Scientist: The target is a J domain-containing protein from Mycosphaerellaceae. Nobody has measured any binding here: the structures and the effects we discuss all come out of a structure prediction model.

Target sequence: MQALNRPHTAVLSQGPESMTPPEGSNQARALPEEGFFRLVSLDTDSADDVELYNRMKIEAAAGLQRLSQSVGNEDPSEEAFRAEILSIYQDASSQTRSVYDRGALRVDGAMTDNWVIRWLLWQAMHQPNGR

Starting minibinder, the first parent sequence: MSRRRRRRRRRLLREFLEEYEEFSRELEERYEQFFRELEEASLSGGDREKLLRPYERRYRWMKRFLDSMYRALRQLLRREEQ

The predicted pose of the binder on its target:
């Protein structure tokens, strides 16, 4: 079973044929990835760090697919987002988890949110056109 | 040493938050322009709604992600300024 396959086509195929969605246009502003790398102490010129980032993207894409399946056509609740953030963290490799640790937001010592993982989830959602 | 690294991280976080805010604002403006262009294409009201609905849902998801990330970054910045 391919749990990493996304039911992604339905969203793209529903758009007007002659119109380009804003995030897919040639004029779309790029995500500020360079600033992100600096914040999490990854180097854009390091092949190892770029590969680690690519693995983080894969893990988040799998989580987005799970979240999409669980909510179907409804909008996800904040509780659903946080549950998936924790699931991504729990399932992460040791190398990717070390970067996610830098994004942990904690209440009473327990991680309740993770801004690094939120960035990756947003990036996965943003990419429906920008593959 | 630790104090210097904390100050640099705070500055980088503020700069990143500004870039993120501008990115979010520009994406919102492009979606608004996109919706205006669809309306100007002279589609019938009922047909127009059917074409717009998937894009409105997509925009709501994008907006929610943008807002939640912004809130998380603001929380992180507050902690760094303590």
């Amino acid at each position: 079973m391919q749990a990493l396959n996304r039911p992604h086509t339905a969203v793209l195929s529903q758009g007007p044929e002659s119109m380009t969605p804003p995030e897919g246009s040639n004029q779309a502003r790029a995500l500020p990835e360079e600033g992100f790398f600096r914040l999490v102490s990854l180097d854009t010129d390091s092949a190892d760090d770029v590969e680690l980032y690519n693995r983080m993207k894969i893990e988040a894409a799998a989580g987005l697919q799970r979240l999409s399946q669980s909510v179907g056509n409804e909008d996800p609740s904040e509780e659903a987002f946080r549950a998936e953030i924790l699931s991504i963290y729990q399932d992460a490799s040791s190398q990717t988890r070390s970067v996610y640790d830098r994004g942990a937001l904690r209440v009473d010592g327990a991680m309740t949110d993770n801004w690094v993982i939120r960035w990756l989830l947003w990036q996965a959602m943003h990419q429906p056109n920008g593959r | 040493m630790s104090r210097r690294r904390r100050r640099r991280r705070r500055r980088l976080l503020r700069e990143f938050l500004e870039e993120y805010e501008e990115f979010s604002r520009e994406l919102e403006e492009r979606y608004e322009q996109f919706f205006r262009e669809l309306e100007e294409a002279s589609l019938s009201g009922g047909d127009r709604e059917k074409l717009l609905r998937p894009y409105e849902r997509r925009y709501r998801w994008m907006k929610r992600f943008l807002d939640s990330m912004y809130r998380a970054l603001r929380q992180l910045l507050r902690r760094e300024e303590q």

Scientist: The first candidate has three mutations: tyrosine 31 to phenylalanine in the binder's helix 1, and phenylalanine 65 to isoleucine and methionine 69 to alanine in helix 2. Tyr31 packs on the target's Pro22 and hydrogen-bonds to its Glu23. Phe65 sits among target Leu64, Phe81, Leu121, Trp122 and Met125, and Met69 lies on Trp115, Arg118 and Trp119. Tighter or looser binding?

Colleague: Looser, by a wide predicted margin, so the parent sequence stays. The model no longer places the binder with confidence, so there are no new contacts to read. Two greasy helix 2 side chains shrink at once, which may be the trouble, but the three mutations can't be separated.

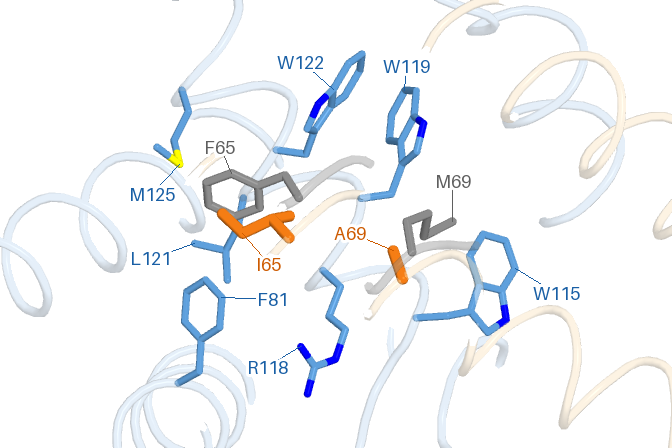
Phenylalanine 65 to isoleucine and methionine 69 to alanine, old side chains gray and new ones orange, with target residues including Trp115, Trp119 and Trp122 in blue. Only one of the repeated predictions is pictured each time, with dashes for its possible hydrogen bonds; a bond that most other predictions lack is treated as absent in the text.

Scientist: Next, tyrosine 20 to phenylalanine and glutamate 26 to glutamine, both in helix 1. Tyr20 only grazes the target's Trp122, while Glu26 forms a salt bridge with its Arg29. Does this make a better binder?

Colleague: No, it's predicted to be no different, and the parent sequence stays. Phe20 grazes target Pro32 instead, and Gln26 has no lasting contact. Glutamine is uncharged, so the salt bridge goes; that pairing probably adds little here.

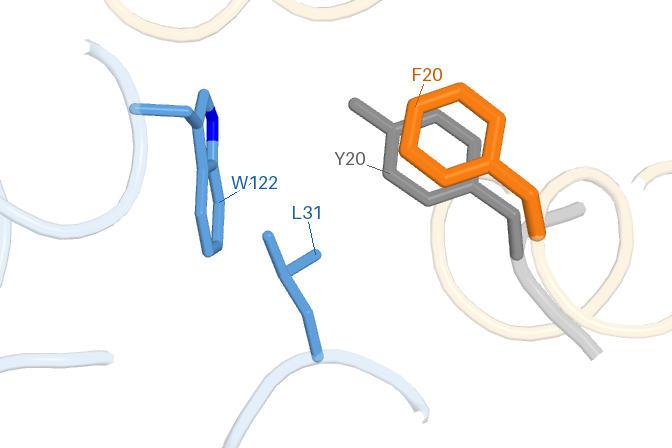
Tyrosine 20 to phenylalanine, shown with target Leu31 and Trp122.

Scientist: Now phenylalanine 65 to methionine and methionine 69 to isoleucine, the same two helix 2 positions facing the target's Phe81, Trp115, Trp119 and Trp122. How well does this candidate bind?

Colleague: Probably much better than before, and it becomes the new parent sequence. Met65 keeps target Phe81, Leu121, Trp122 and Met125, and adds Arg118 while leaving Leu64. Ile69 holds Arg118 and Trp119 but gives up Trp115. Perhaps methionine's flexible chain suits this greasy pocket, though the two mutations come as a pair.

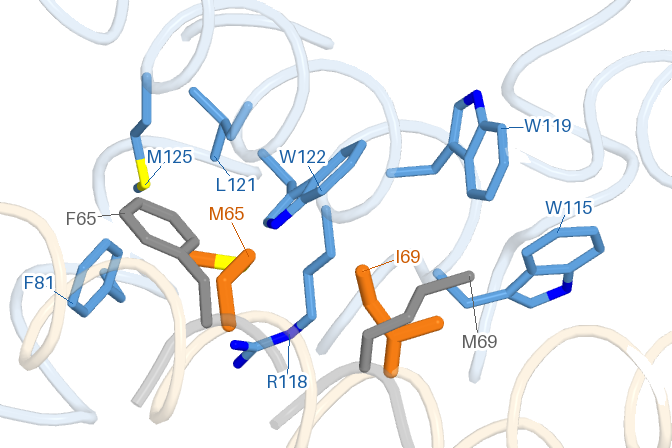
Phenylalanine 65 to methionine and methionine 69 to isoleucine, beside target Phe81, Trp115, Trp119, Trp122 and Met125.

Scientist: Leucine 12 to isoleucine and phenylalanine 23 to tyrosine, in helix 1. Leu12 packs on the target's Arg38; Phe23 packs on its Arg29, Ala30, Leu31, Pro32 and Trp122. Where does this candidate stand relative to the parent sequence?

Colleague: Behind it, by the prediction, so the parent sequence stays. Ile12 keeps target Arg38 and adds Leu39. Tyr23 leaves Pro32 and gains a hydrogen bond to Trp122. Those local changes don't explain the loss; farther off, the binder's Arg57 also drops its contacts with target Gly72 and Asn73.

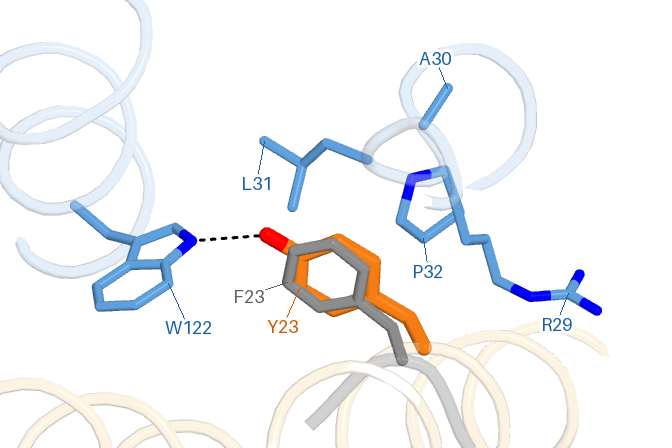
Phenylalanine 23 to tyrosine, near target Arg29, Ala30, Leu31, Pro32 and Trp122.

Scientist: Three in helix 2: methionine 62 to arginine, leucine 66 to threonine and leucine 76 to alanine. Met62 and Leu66 both pack on the target's Trp122, and Leu76 on its Trp115. Tighter or looser?

Colleague: Looser, the model predicts, and the parent sequence stays. Arg62 and Ala76 are left with marginal contacts, Thr66 hydrogen-bonds to target Trp122, and the whole pose shifts. Alanine is much smaller than leucine, which may cost greasy contact at Trp115, but no single mutation can be blamed.

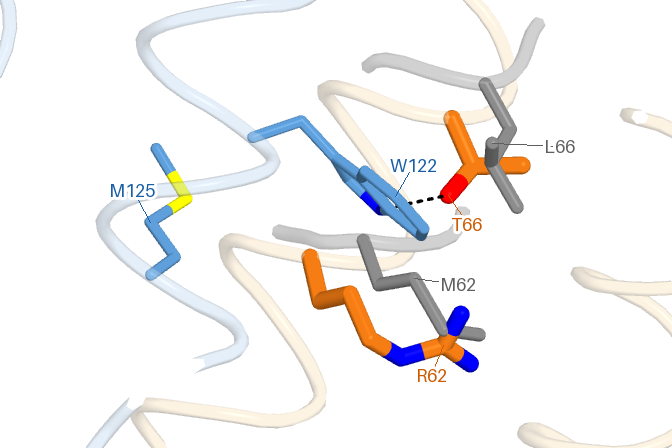
Methionine 62 to arginine and leucine 66 to threonine, with target Trp122 and Met125.

Scientist: Phenylalanine 23 to tyrosine again, now with tyrosine 55 to lysine and arginine 60 to lysine in helix 2. Phe23 covers the same target patch as before, Tyr55 hydrogen-bonds to the backbone of the target's Met19, and Arg60 has a salt bridge with its Asp75. Is this a better binder?

Colleague: No, a worse one, as predicted, and the parent sequence stays. Tyr23 keeps only target Pro32 and Trp122. Lys55 reaches the backbone of Gly15 and packs on Pro16 and Met19, but Lys60 barely meets Asp75. Losing that salt bridge may contribute, even though lysine keeps the positive charge.

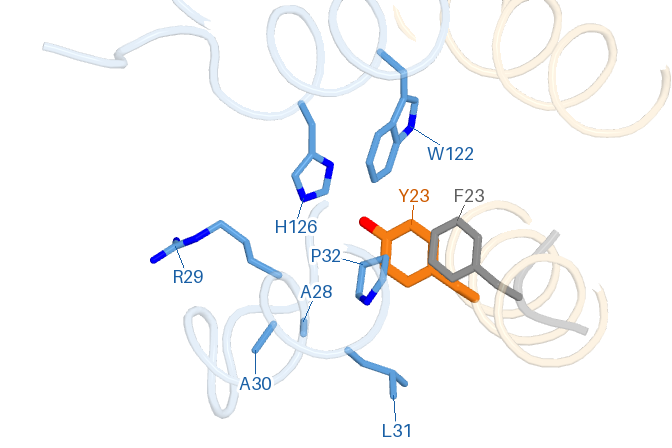
Phenylalanine 23 to tyrosine, with target residues from Ala28 to Pro32, Trp122 and His126.

Scientist: Arginine 57 to proline, arginine 60 to lysine and leucine 73 to isoleucine, all in helix 2. Arg57 hydrogen-bonds to the backbone of the target's Gly72 and packs on Asn73, Arg60 pairs with Asp75, and Leu73 packs on Trp115. How well does it bind?

Colleague: Probably far less well than before; the parent sequence stays. Pro57 and Lys60 barely touch the target, while Ile73 still packs on Trp115. Proline tends to break helices, so it is a likely suspect, though not an isolated one.

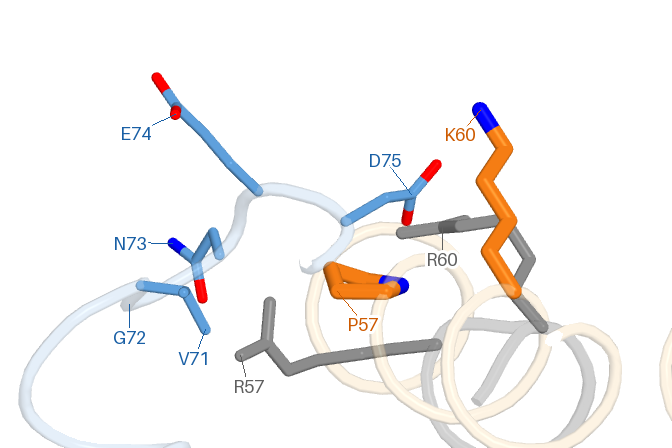
Arginine 57 to proline and arginine 60 to lysine, near target Gly72, Asn73, Glu74 and Asp75.

Scientist: Phenylalanine 23 to tyrosine once more, with glutamate 26 to glycine and leucine 66 to threonine. Phe23 lies on target Arg29 through Pro32 and Trp122, Glu26 pairs with Arg29, and Leu66 packs on Trp122. Where does this one stand?

Colleague: Ahead of the parent sequence, by the prediction, and it takes over as parent. Tyr23 keeps all its contacts and adds a hydrogen bond to target His126, Thr66 hydrogen-bonds to Trp122, and Gly26 touches nothing steadily. The pose shifts too. The new polar contacts may help, but tyrosine 23 also appears in two weaker candidates, so its value seems to depend on its company.

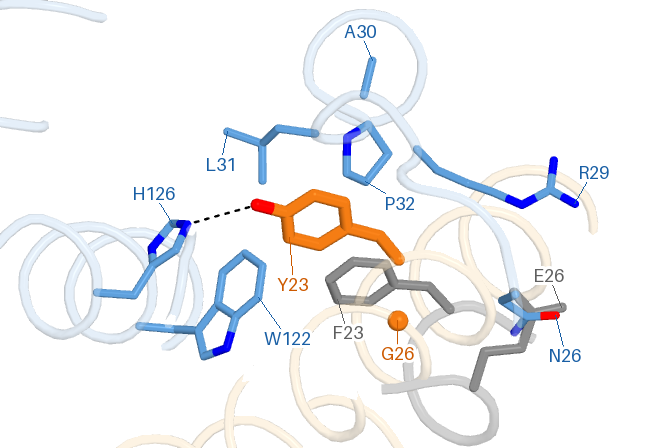
Phenylalanine 23 to tyrosine and glutamate 26 to glycine, with target Arg29, Pro32, Trp122 and His126 among the residues drawn.

Scientist: Arginine 25 to tyrosine and glutamate 37 to aspartate in helix 1, plus alanine 41 to glycine in the loop between the helices. Arg25 has no steady target contact, Glu37 has a salt bridge with the target's Arg6 and packs on Val11, and Ala41 packs on His8. Tighter or looser?

Colleague: Neither, really, in the model's view, so the parent sequence stays. None of the three new residues keeps a steady target contact. Aspartate is shorter than glutamate, which may be why the salt bridge goes, apparently at little cost.

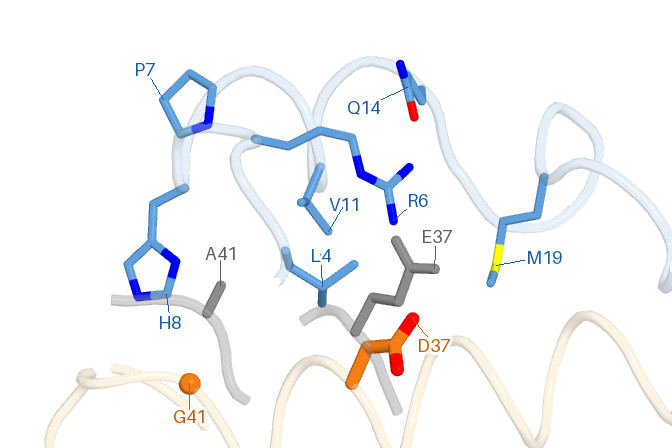
Glutamate 37 to aspartate and alanine 41 to glycine, with target Arg6, His8 and Val11 among the residues drawn.

Scientist: Phenylalanine 34 to valine and arginine 36 to histidine in helix 1, with methionine 65 to isoleucine in helix 2. Phe34 packs on target Val11, Leu12, Gly15, Pro16 and Met19, Arg36 just brushes Pro22, and Met65 sits against Phe81, Arg118, Leu121, Trp122 and Met125. Does this make a better binder?

Colleague: No, a much worse one, by the prediction, and the parent sequence stays. Val34 holds only target Met19, Ile65 loses Arg118 and Leu121, and His36 makes no steady contact. Valine is probably too small to cover what phenylalanine covers, though Ile65 may share the blame.

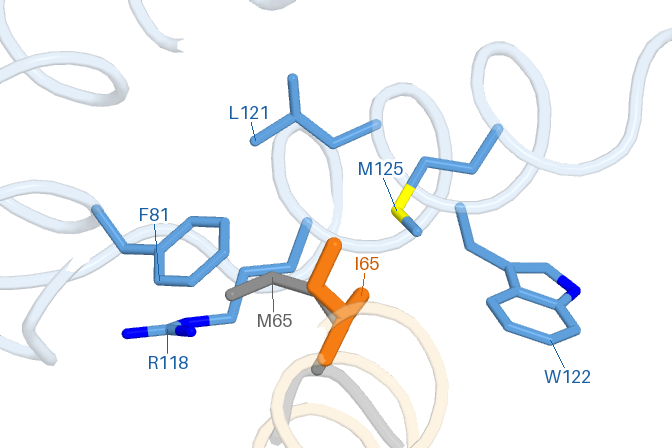
Methionine 65 to isoleucine, with target Phe81, Arg118, Leu121, Trp122 and Met125.

Scientist: Glutamate 22 to tyrosine in helix 1 and arginine 57 to tyrosine in helix 2. Glu22 has a salt bridge with the target's Arg29; Arg57 hydrogen-bonds to the backbone of Gly72 and Glu74 and packs on Asn73. How well does it bind?

Colleague: Probably less well than before, so the parent sequence stays. Tyr22 moves to target Gln27. Tyr57 packs on Asn73 through Pro76 but keeps only the Glu74 hydrogen bond. Tyrosine carries no charge to pair with Arg29, which may matter; the two changes aren't separated.

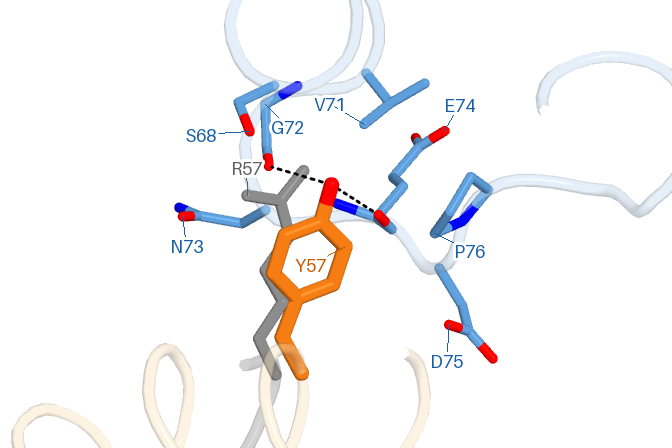
Arginine 57 to tyrosine, with target Gly72, Asn73, Glu74, Asp75 and Pro76.

Scientist: Tyrosine 31 to phenylalanine, serine 42 to glycine and methionine 62 to arginine. Tyr31 packs on target Pro16 and hydrogen-bonds to Glu17. Ser42, in the loop, hydrogen-bonds with Arg6 and His8. Met62 packs on Trp122, Met125 and His126. Where does it stand?

Colleague: Far behind the parent sequence, the model predicts, and the parent stays. Phe31 keeps only Pro16 and Gly42 has no steady contact, although Arg62 gains a salt bridge with target Glu17. Glycine has no side chain to bond with, so the loop may lose an anchor; the trio leaves that unproven.

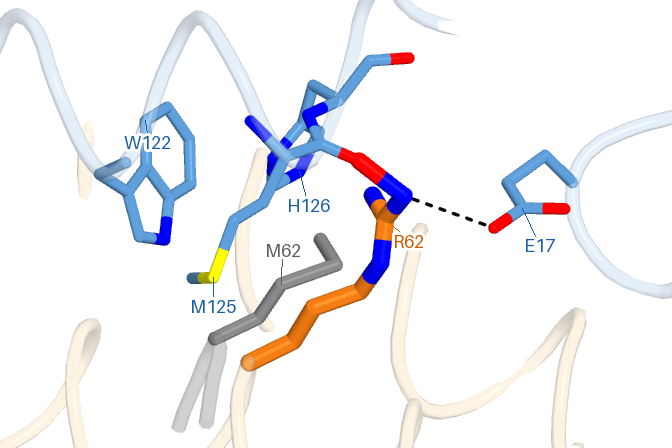
Methionine 62 to arginine, with target Glu17, Trp122, Met125 and His126.

Scientist: Glutamine 33 to glutamate in helix 1, with serine 68 to glycine and isoleucine 69 to leucine in helix 2. Gln33 packs on the target's Met19, Ser68 hydrogen-bonds to Arg118, and Ile69 packs on Arg118 and Trp119. Tighter or looser?

Colleague: Tighter, by the prediction, and this becomes the parent sequence. Leu69 holds target Arg118 and Trp119 and also reaches Trp115. Glu33 stays on Met19, Gly68 barely touches Arg118, and the binder's Arg64 gains a salt bridge with Asp75. The extra greasy contact at Trp115 may help, but the credit can't be divided.

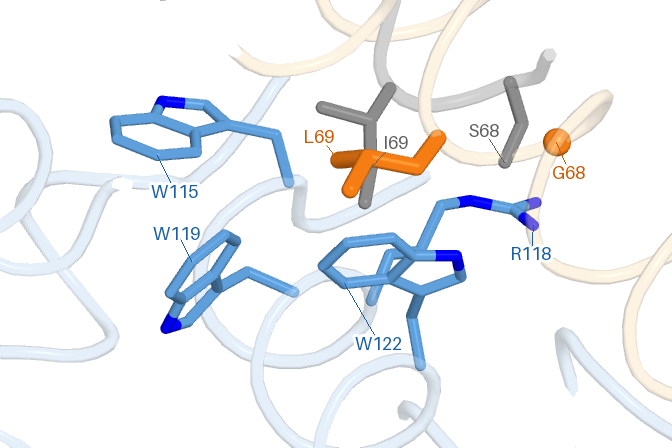
Isoleucine 69 to leucine and serine 68 to glycine, with target Trp115, Arg118, Trp119 and Trp122.

Scientist: Arginine 9 to alanine, phenylalanine 16 to methionine and methionine 62 to arginine. Arg9 hydrogen-bonds to the backbone of the target's Leu39, Phe16 packs on Pro32, Gly35, Phe36, Leu39 and Trp119, and Met62 makes only marginal contact. A better binder?

Colleague: No, no different as far as the model can tell, and the parent sequence stays. Ala9 barely touches Leu39 and Met16 keeps just Leu31 and Leu39, but Arg62 forms a salt bridge with target Glu17. That new charge pair may offset the losses.

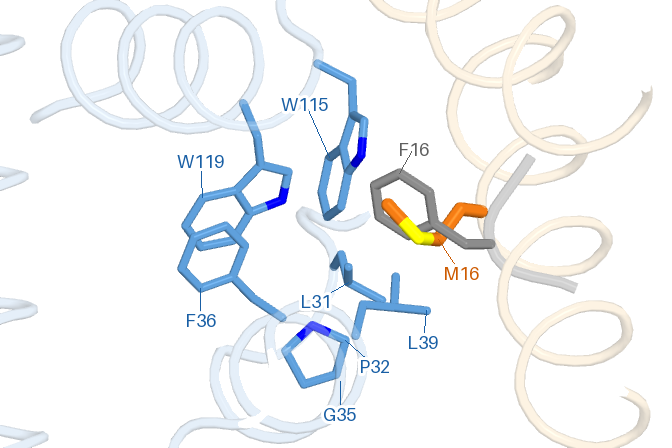
Phenylalanine 16 to methionine, with target Leu31, Pro32, Phe36, Leu39 and Trp119 among the residues drawn.

Scientist: Three in helix 1: leucine 12 to tyrosine, glutamate 19 to aspartate and arginine 30 to glutamine. Leu12 packs on the target's Arg38 and Leu39, Glu19 on Pro32 and Arg30 on Met19. How well does it bind?

Colleague: Probably about as well as before; the parent sequence stays. Tyr12 keeps Arg38 but not Leu39, Asp19 stays on Pro32, and Gln30 moves to Pro21. Each replacement still finds something to pack on, which may be enough.

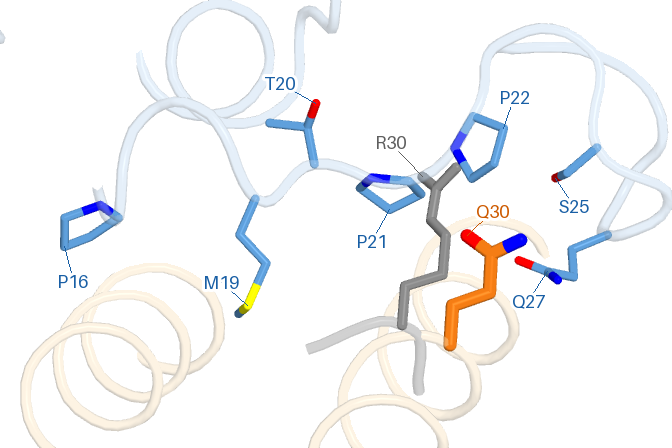
Arginine 30 to glutamine, with target Pro16, Met19, Pro21 and Pro22 among the residues drawn.

Scientist: Phenylalanine 16 to methionine again, this time with arginine 30 to leucine. The old contacts are the same: Phe16 on target Pro32 through Leu39 and Trp119, Arg30 on Met19. Where does it stand?

Colleague: Level with the parent sequence, by the prediction, so the parent stays. Met16 keeps only target Leu39, while Leu30 packs on Met19 and Thr20. Methionine is still greasy, and that may be all position 16 needs.

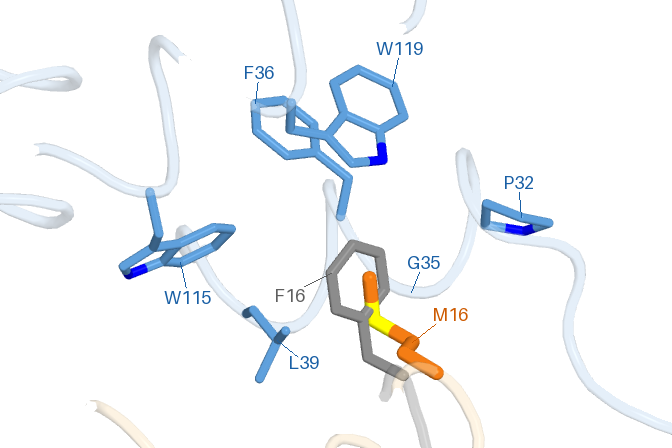
Phenylalanine 16 to methionine, with target Pro32, Gly35, Phe36, Leu39, Trp115 and Trp119.

Scientist: Leucine 12 to isoleucine, arginine 58 to glutamate and methionine 62 to arginine. Leu12 packs on target Arg38 and Leu39, Arg58 on Met125, and Met62 has only marginal contact. Tighter or looser?

Colleague: Neither, really, the model suggests, and the parent sequence stays. Ile12 keeps both contacts and adds Gly35, Glu58 barely touches Pro16, and Arg62 pairs with target Glu17 and hydrogen-bonds to His126. Again, the gain at 62 may balance losses elsewhere.

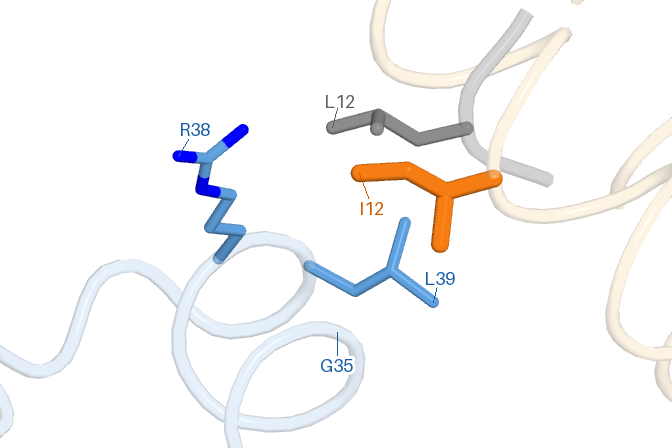
Leucine 12 to isoleucine, with target Gly35, Arg38 and Leu39.

Scientist: Tyrosine 20 to leucine in helix 1 and methionine 65 to valine in helix 2. Tyr20 packs on the target's Trp122; Met65 packs on Phe81, Leu121, Trp122 and Met125. Does this make a better binder?

Colleague: No, it's predicted to be no different, and the parent sequence stays. Leu20 remains on Trp122, and Val65 loses only Leu121, though the pose shifts. Both replacements are still greasy, which probably softens the change.

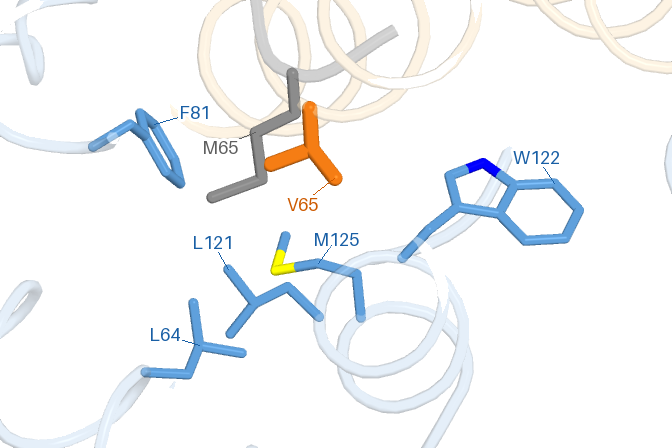
Methionine 65 to valine, with target Leu64, Phe81, Leu121, Trp122 and Met125.

Scientist: So which sequence ends up best?

Colleague: The one with glutamate 33, glycine 68 and leucine 69, which also carries tyrosine 23, glycine 26, threonine 66 and methionine 65. It is predicted to bind far better than the starting design.

Final sequence: MSRRRRRRRRRLLREFLEEYEEYSRGLEERYEEFFRELEEASLSGGDREKLLRPYERRYRWMKRMTDGLYRALRQLLRREEQ

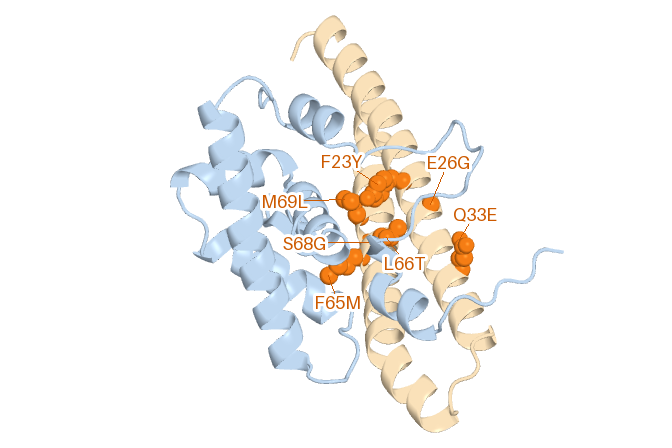
The whole final complex, target pale blue and binder pale orange, with the side chains that differ from the start as orange spheres.

Scientist: What does this target want from a binder?

Colleague: Above all, the predictions favor a greasy helix 2 face against target Phe81, Trp115, Trp119, Trp122 and Met125. At 65, methionine does well and valine holds level, while isoleucine appears only in two much weaker candidates. At 69, leucine reaches the most, and alanine appears only in a failure. Trp61, Leu73 and Leu76 complete that face; cutting 76 to alanine goes with a loss.

On helix 1, they favor a large greasy residue at 34, over target Val11 to Met19. Position 16 accepts phenylalanine or methionine, and 23 wants an aromatic, with tyrosine's benefit depending on context.

Around target Gly72 to Asp75, they favor arginines at 57, 60 and 64. Lysine at 60, and proline or tyrosine at 57, appear only in weaker candidates. In the loop, Ser42 looks worth keeping for His8.

Positions 12 and 30 look forgiving, and arginine at 62 gives mixed results. What to avoid is shrinking the greasy contacts, putting proline in helix 2 or giving up the arginines facing Asp75. Most of these mutations travel in groups, so each lesson is a lead to test alone.